A tyrosine on one of the target's helices lay at the centre of the site, within reach of both helices that the binder presented to it. The target was a transcriptional regulator of the SarA/Rot family from Staphylococcus aureus, and the binder was an 86-residue minibinder.

Target sequence: MNDLKSKSNIKLMKRVLTTYELRKYLKKYFCLTLDNYLVLAYLDVFKNDEGKYFMRDIISYIGIDQSRIVKSVKELSKKGYLNKCRDPHCKCQYKNVHK

Starting design: MSKERIEDYYQEFLTVVKNKGNEPAVEVIKLAVEYMKENRNDDEKFKAAKARLGDDLKKYGLSEDFAELIAEKIYIIFGADKIIAN

Backbone model:
């Protein structure tokens, strides 16, 4: 009897199906990708008083290709969700601009 | 005029649930969503609404798998909206 194995697979499938629903919602109503969402969710989970974030930390936590995170941050910046910080010591730093 | 994105999604979602013959589930979902809206800024109560929704749906006879799927879909969408729309 493989009831525990089946429950684990069903849980995984439900999480995948929920991700597809989230992707449809993001595209339809915000013109955002899942990669865009992952960056925004990181900013929410790890928000701080200054709203400043290092690119290296975002990449390390999310764990997908660095090029995808860089592209996603650029897209979010163009859409007004983020601004690049102009601190000479923190060139890979972005600020959440939720208004 | 102004269109609330989450409300448009939500009404479509309720219509799908109703059309699949789960009309009692619609009222349970409505109650959970109102609680999420009232507690948008309280992360613990927002998370609790998902668990309560799942439990309530099972009381109406939905399978554990289907009840959990509905609860997860509602939770993730309303959670995403509060991240993005704020």
């Amino acid at each position: 009897m493989n009831d525990l194995k089946s429950k684990s697979n069903i849980k995984l499938m439900k999480r995948v199906l929920t991700t597809y629903e989230l992707r449809k919602y993001l595209k339809k109503y915000f013109c955002l990708t899942l990669d865009n969402y992952l960056v925004l969710a990181y900013l929410d989970v790890f928000k701080n008083d200054e709203g400043k974030y290092f690119m290296r930390d975002i990449i390390s936590y999310i764990g997908i290709d660095q090029s995808r995170i860089v592209k996603s941050v650029k897209e979010l910046s163009k859409k007004g969700y983020l601004n690049k910080c102009r601190d000479p010591h923190c060139k890979c730093q972005y600020k959440n601009v939720h208004k | 005029m102004s269109k609330e994105r989450i409300e448009d999604y939500y009404q479509e979602f309720l219509t799908v649930v109703k059309n699949k013959g789960n009309e009692p589930a619609v009222e349970v979902i409505k109650l959970a969503v109102e609680y999420m809206k009232e507690n948008r800024n309280d992360d613990e109560k927002f998370k609790a609404a998902k668990a309560r929704l799942g439990d309530d749906l099972k009381k109406y006879g939905l399978s554990e798998d289907f009840a959990e799927l509905i609860a997860e879909k509602i939770y993730i969408i309303f959670g995403a909206d509060k991240i993005i729309a704020n």

All structures and outcomes described here came from computed predictions of the interface, and no affinity was measured.

That tyrosine, the target's Tyr25, met Ile6 and Tyr9 from binder helix 1 and Ile77 and Asp81 from binder helix 4. Helix 1 also faced the target's Lys28 and Tyr29. Helix 4 ran from the target's Ile10 and Lys14, past Thr18, to a largely hydrophobic patch formed by Phe30, Leu32, Tyr37, Leu40 and Tyr81. Each design carried one change to the template, meaning the best binder up to that point, and was compared with it.

The first change, G79V, replaced a glycine in helix 4 that had no lasting contact with the target. The design was predicted to bind more tightly and became the template. Val79 only grazed the target's Tyr37. Elsewhere, binder Asp8 gained a salt bridge to Lys28, Leu69 reached Leu17 and Asp81 settled against Tyr25, while Arg5 lost its hydrogen bond to the Tyr29 backbone and Ile6 drew away from Tyr25. Replacing a flexible glycine may have steadied the helix or adjusted its seating.

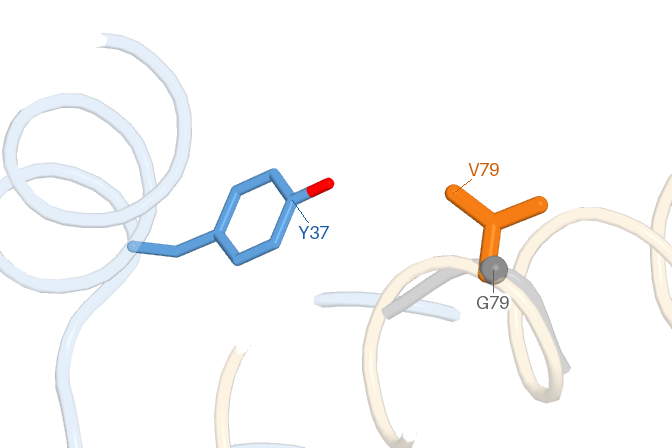
G79V beside the target's Tyr37, with the old side chain in gray, the new one in orange and target residues in blue. Only one of the repeated predictions is pictured each time, with dashes for its possible hydrogen bonds; the text goes by what most predictions agree on, which may be fewer bonds.

A80S added a hydroxyl to the neighbouring alanine, which rested on the target's Tyr37. The modelled interaction became much weaker, and no reliable binding arrangement emerged. The hydroxyl may have been forced into a tight, nonpolar space without a hydrogen-bonding partner.

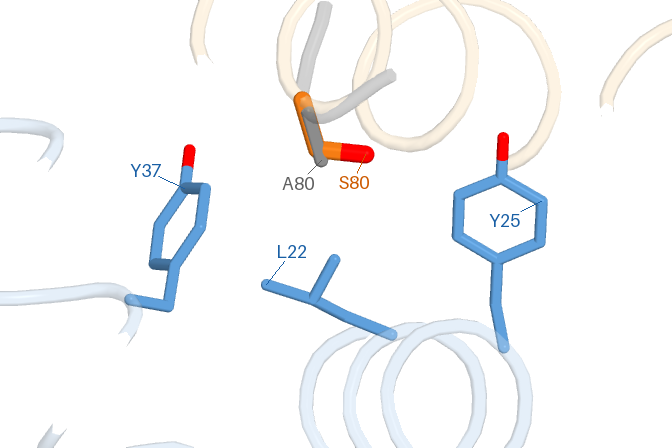
A80S with the target's Leu22, Tyr25 and Tyr37.

In helix 1, E12R reversed the charge of a glutamate that formed a salt bridge with the target's Lys28. Predicted affinity was essentially unchanged. Arg12 made no persistent contact, so the bridge appeared dispensable, as ion pairs exposed to water often are.

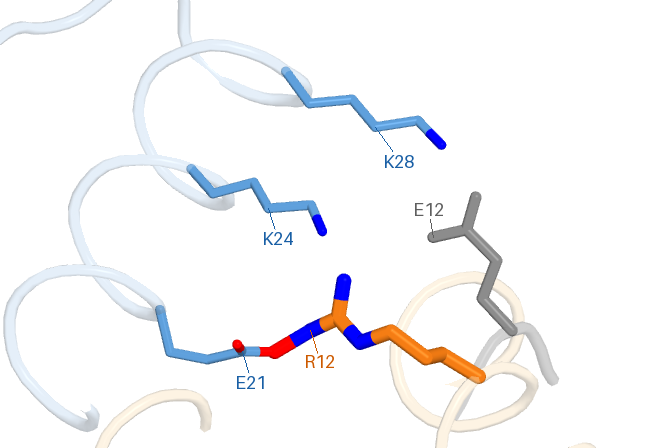
E12R with the target's Glu21, Lys24 and Lys28.

D8S removed the other acid paired with Lys28, an aspartate that also lay against the target's Tyr29 and hydrogen-bonded to it. This design was expected to bind about as well as the template. Ser8 gave up the salt bridge but kept both interactions with Tyr29, suggesting that the charge contributed little.

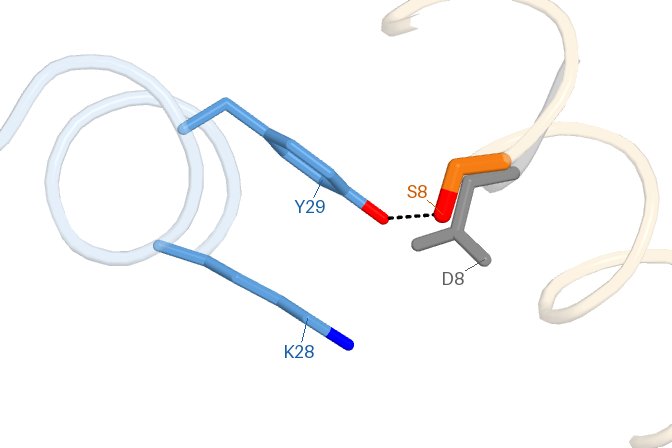
D8S with the target's Lys28 and Tyr29.

Near the end of helix 4, I83L exchanged an isoleucine for its isomer where it touched the target's Tyr37, Leu40 and Asp44. The modelled interaction held steady. Leu83 retained Tyr37 and Asp44 and met Ala41 in place of Leu40, while binder Ile84 lost contact with Tyr37. A nonpolar side chain of the same size apparently served despite its different branching.

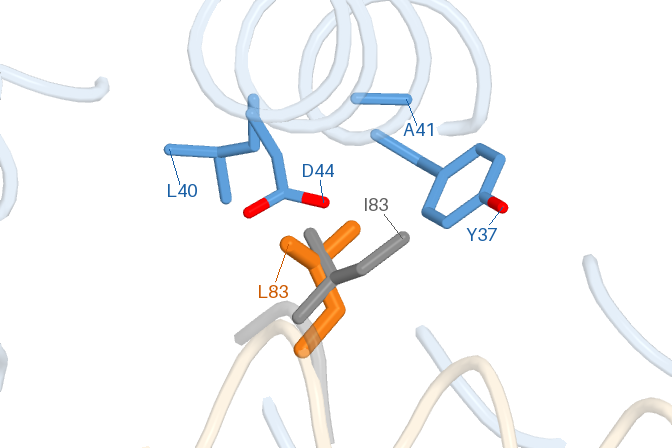
I83L with the target's Tyr37, Leu40, Ala41 and Asp44.

I76K put a lysine in place of the isoleucine that lay against the target's Thr18. The change was expected to reduce affinity sharply, and the binder could no longer be placed with confidence. Ile76 had seemed a modest contact, but a charge there may have been costly to shield from water, and the target's nearby Arg15 could have repelled it.

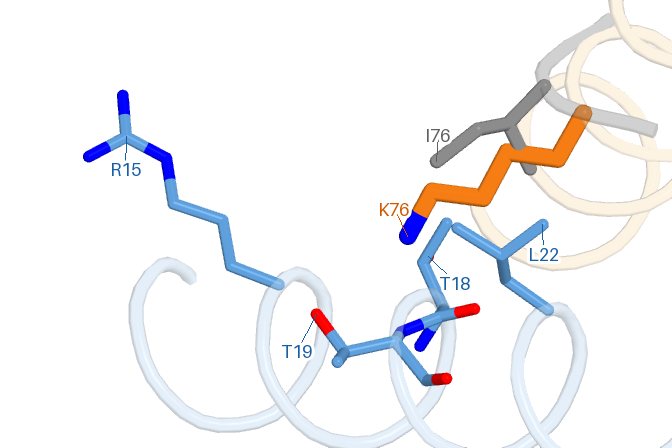
I76K laid onto the template's pose, with the target's Arg15, Thr18, Thr19 and Leu22.

D8E lengthened the acidic side chain that engaged the target's Lys28 and Tyr29. It made no appreciable difference to predicted binding. Glu8 kept the salt bridge and still leaned on Tyr29 but lost the hydrogen bond, which therefore seemed no more necessary than the charge.

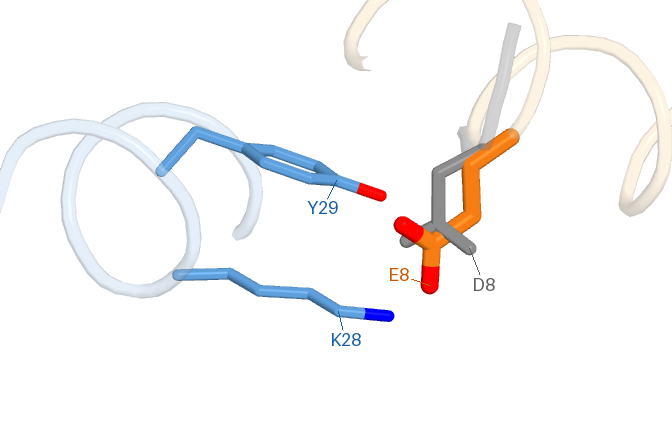
D8E with the target's Lys28 and Tyr29.

I6Y introduced an aromatic ring where the template's isoleucine only brushed the target's Tyr25. Expected affinity stayed level. Tyr6 found no stable partner, so its extra bulk probably lay outside the interface. Elsewhere, binder Ile76 picked up Leu22 and Asp65 lost Ile10.

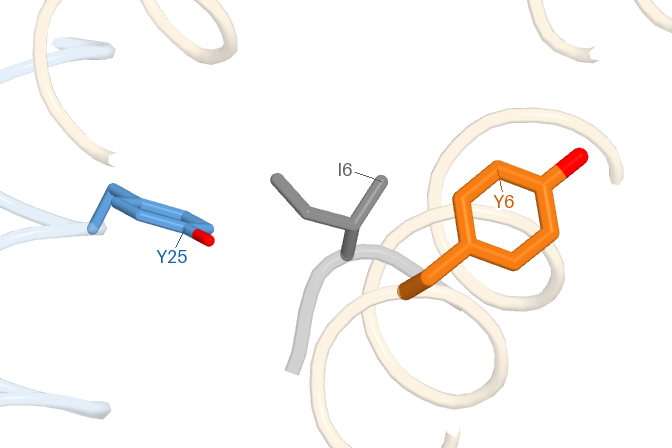
I6Y with the target's Tyr25.

A85S altered an alanine at the end of helix 4 that made no regular contact with the target. The design was predicted to bind much like the template. Ser85 skimmed the target's Phe30, Val97 and Lys99, contacts presumably too slight to matter.

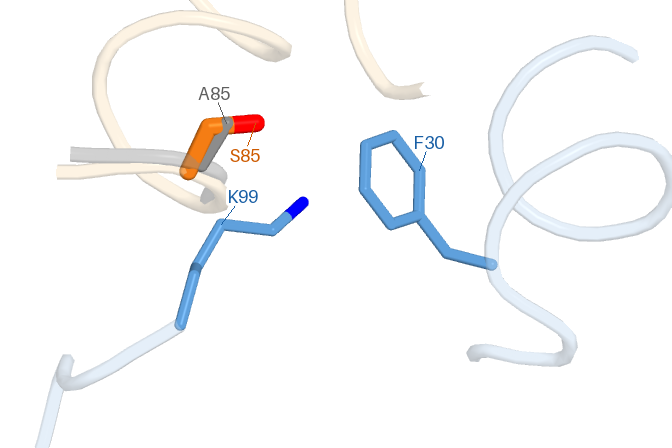
A85S with the target's Phe30 and Lys99.

Y9M replaced a helix 1 tyrosine that hydrogen-bonded to the target's Glu21, lay against Glu21, Tyr25 and Tyr29, and also bonded to Tyr29 through the backbone. This design was predicted to bind more weakly. Met9 kept only Tyr25. Binder Glu12 traded Lys28 for Lys24 and came near the like-charged Glu21, which Phe13 now touched, while Asp8 lost its salt bridge and Asp65 left Ile10. The tyrosine's ring and hydroxyl had probably held helix 1 in position in a way that flexible methionine could not.

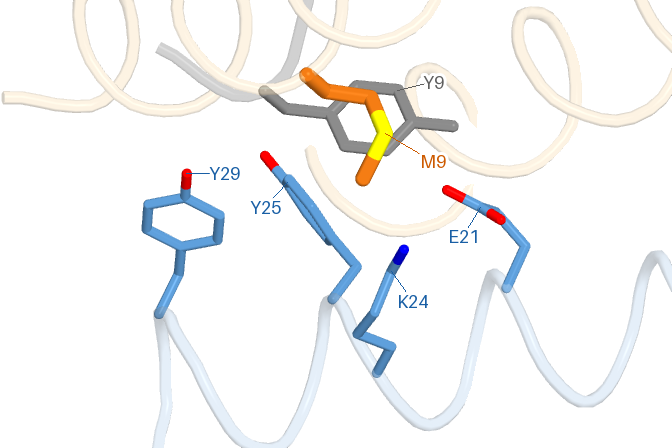
Y9M with the target's Glu21, Lys24, Tyr25 and Tyr29.

N86Y enlarged the binder's C-terminal residue, which lay beyond the helix and had no settled contact. The modelled interaction was neither stronger nor weaker. Tyr86 made glancing contact with the target's Lys47 and His98, and binder Asp65 lost Ile10. A ring on a mobile terminus was probably held too loosely to help.

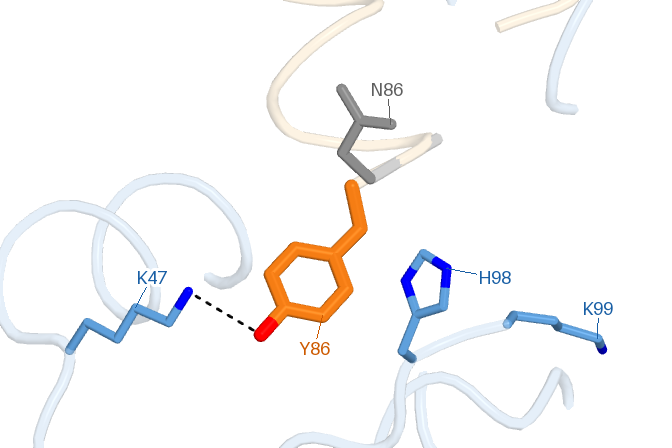
N86Y with the target's Lys47, His98 and Lys99.

D8R placed a positive charge where aspartate had paired with the target's Lys28 and bonded to Tyr29. Predicted affinity remained about the same. Arg8 still rested on Tyr29, although it now sat close to the similarly charged Lys28. With serine, glutamate and arginine all tolerated and all touching Tyr29, the position seemed indifferent to charge.

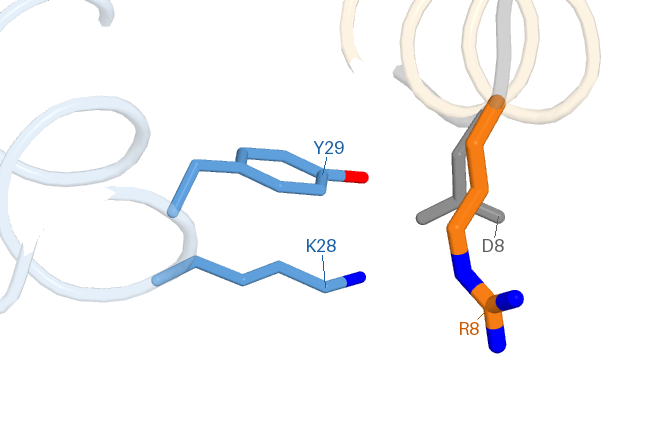
D8R with the target's Lys28 and Tyr29.

Early in helix 4, D65F replaced an aspartate that touched the target's Ile10 and Lys14 and formed a salt bridge with the latter. The change was expected to enhance affinity, and it joined G79V in the template. Phe65 spread across Ile10, Met13, Leu17 and Lys14. These residues, including the hydrocarbon stem of the lysine, offered a greasy surface, and covering it was probably worth more than the ion pair. Binder Glu68 still supplied a salt bridge to Lys14.

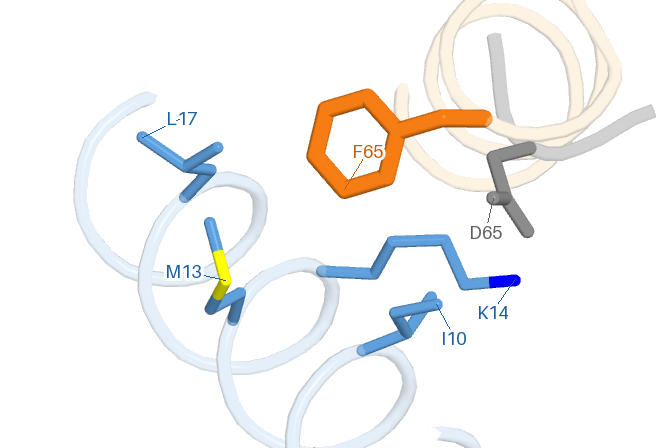
D65F with the target's Ile10, Met13, Lys14 and Leu17.

I83T substituted a smaller, polar residue for the isoleucine against the target's Tyr37, Leu40 and Asp44. The design was predicted to bind far more weakly and yielded no dependable model of the complex. Threonine shared isoleucine's branching whereas the tolerated leucine did not, which pointed to nonpolar bulk as the requirement.

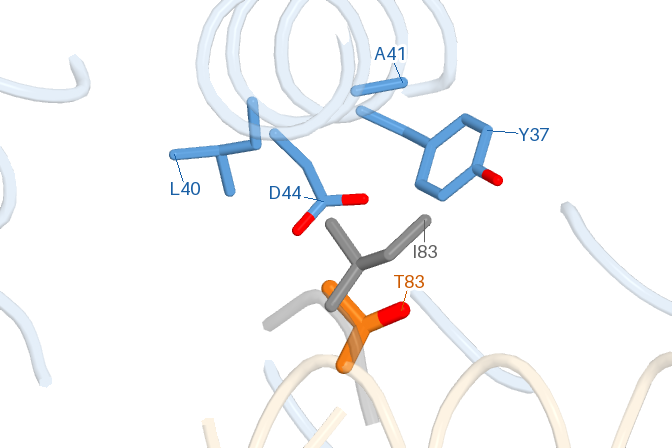
I83T laid onto the template's pose, with the target's Tyr37, Leu40, Ala41 and Asp44.

S2P put a proline at the start of helix 1, where serine had not engaged the target. Predicted binding was unaffected. Pro2 likewise stayed clear of the target, and proline is generally accommodated in the first turn of a helix.

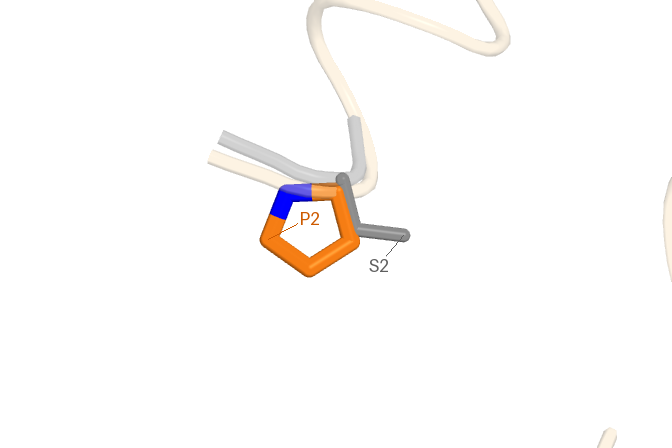
S2P, with no target residue close enough to be drawn.

E72Q neutralised a helix 4 glutamate lying on the target's Thr18. The modelled interaction was comparable to the template's. Gln72 formed a hydrogen bond with Thr18, and binder Ala85 came against Phe30. The new bond may merely have replaced one with water.

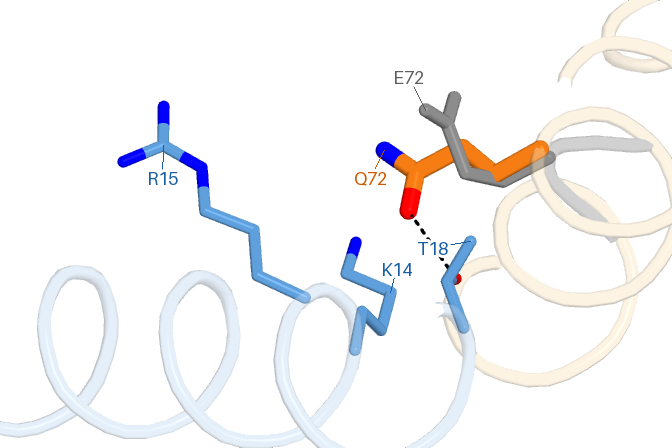
E72Q with the target's Lys14, Arg15 and Thr18.

L69T shortened a leucine that contacted the target's Lys14 and Leu17. Expected affinity hardly moved. Thr69 kept only Leu17, while binder Lys73 gained Leu17 and Ile76 gained Leu22. These adjustments may have made up for the loss, in contrast to the outcome with threonine at position 83.

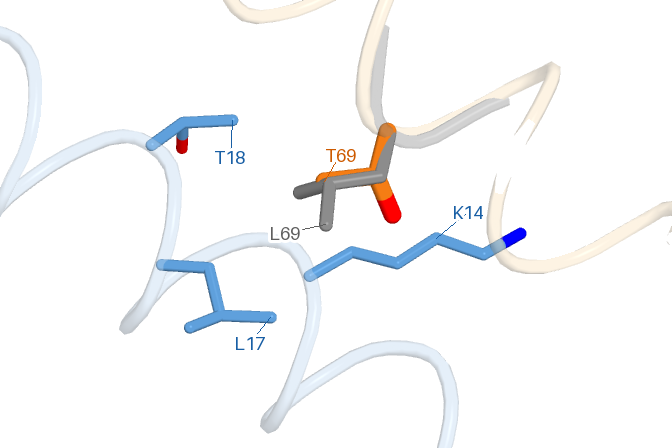
L69T with the target's Lys14, Leu17 and Thr18.

F65L exchanged the ring covering the target's Ile10, Met13, Lys14 and Leu17 for an aliphatic side chain. The design was predicted to bind about as tightly as the template. Leu65 touched only Met13 and Lys14, and binder Tyr9 no longer rested on Tyr29. The earlier gain over aspartate therefore seemed to reflect nonpolar character more than any need for a ring.

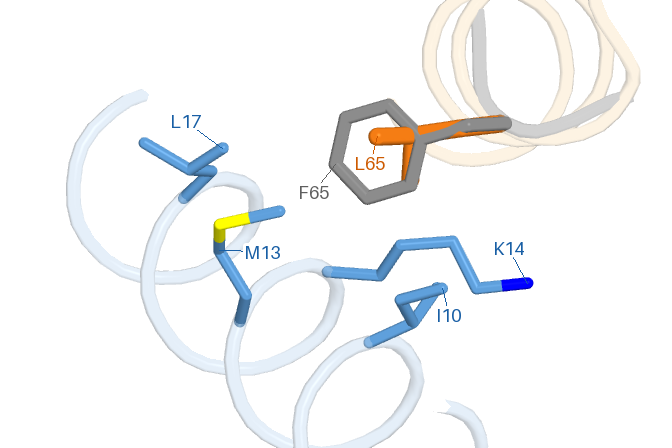
F65L with the target's Ile10, Met13, Lys14 and Leu17.

I84R introduced an arginine at the isoleucine nestled among the target's Phe30, Leu32, Tyr37, Leu40 and Tyr81. The modelled interaction weakened greatly, leaving the binder without a credible placement. A long, charged side chain was probably hard to accommodate in this hydrophobic pocket.

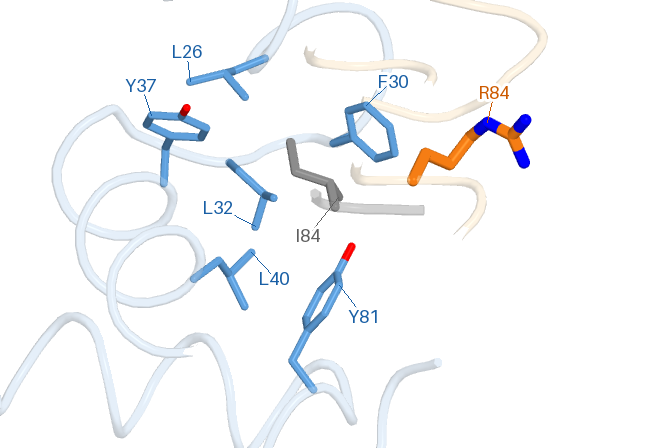
I84R laid onto the template's pose, with the target's Leu26, Phe30, Leu32, Tyr37, Leu40 and Tyr81.

The best design overall carried G79V and D65F. It was predicted to bind far more tightly than the starting design, and its interface was modelled with confidence.

Final design: MSKERIEDYYQEFLTVVKNKGNEPAVEVIKLAVEYMKENRNDDEKFKAAKARLGDDLKKYGLSEFFAELIAEKIYIIFVADKIIAN

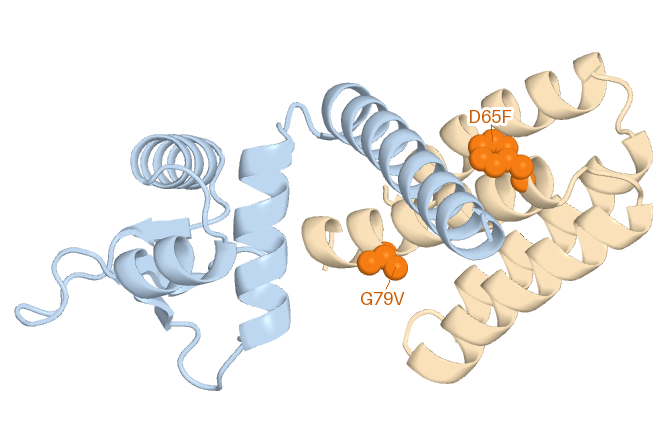
The whole final complex, with the target in pale blue, the binder in pale orange and the side chains that differ from the start as orange spheres.

Taken together, the predictions favored a binder that presented nonpolar side chains along helix 4. Ile84 filled the pocket around the target's Phe30, Leu32 and Tyr81, isoleucine or leucine at position 83 covered Tyr37, and the small Ala80 fitted against the same ring. Ile76, near Thr18, also appeared important. The polar or charged replacements tried at these positions were the most damaging changes and were the ones to avoid. At the other end of the helix, the predictions favored phenylalanine or leucine at position 65, over the target's Met13 and Lys14, and valine was preferred to glycine at position 79.

On helix 1, the predictions favored keeping Tyr9, with its hydroxyl on the target's Glu21 and its ring against Tyr25 and Tyr29. Binder Ile77 and Asp81 also contacted Tyr25 but were never varied, so their needs remained untested. The salt bridges to Lys28 were individually expendable, and the changes tried at positions 6, 69 and 72 and at the termini made little difference. In these models, the target rewarded close nonpolar packing and a well-placed tyrosine more than surface charge pairing.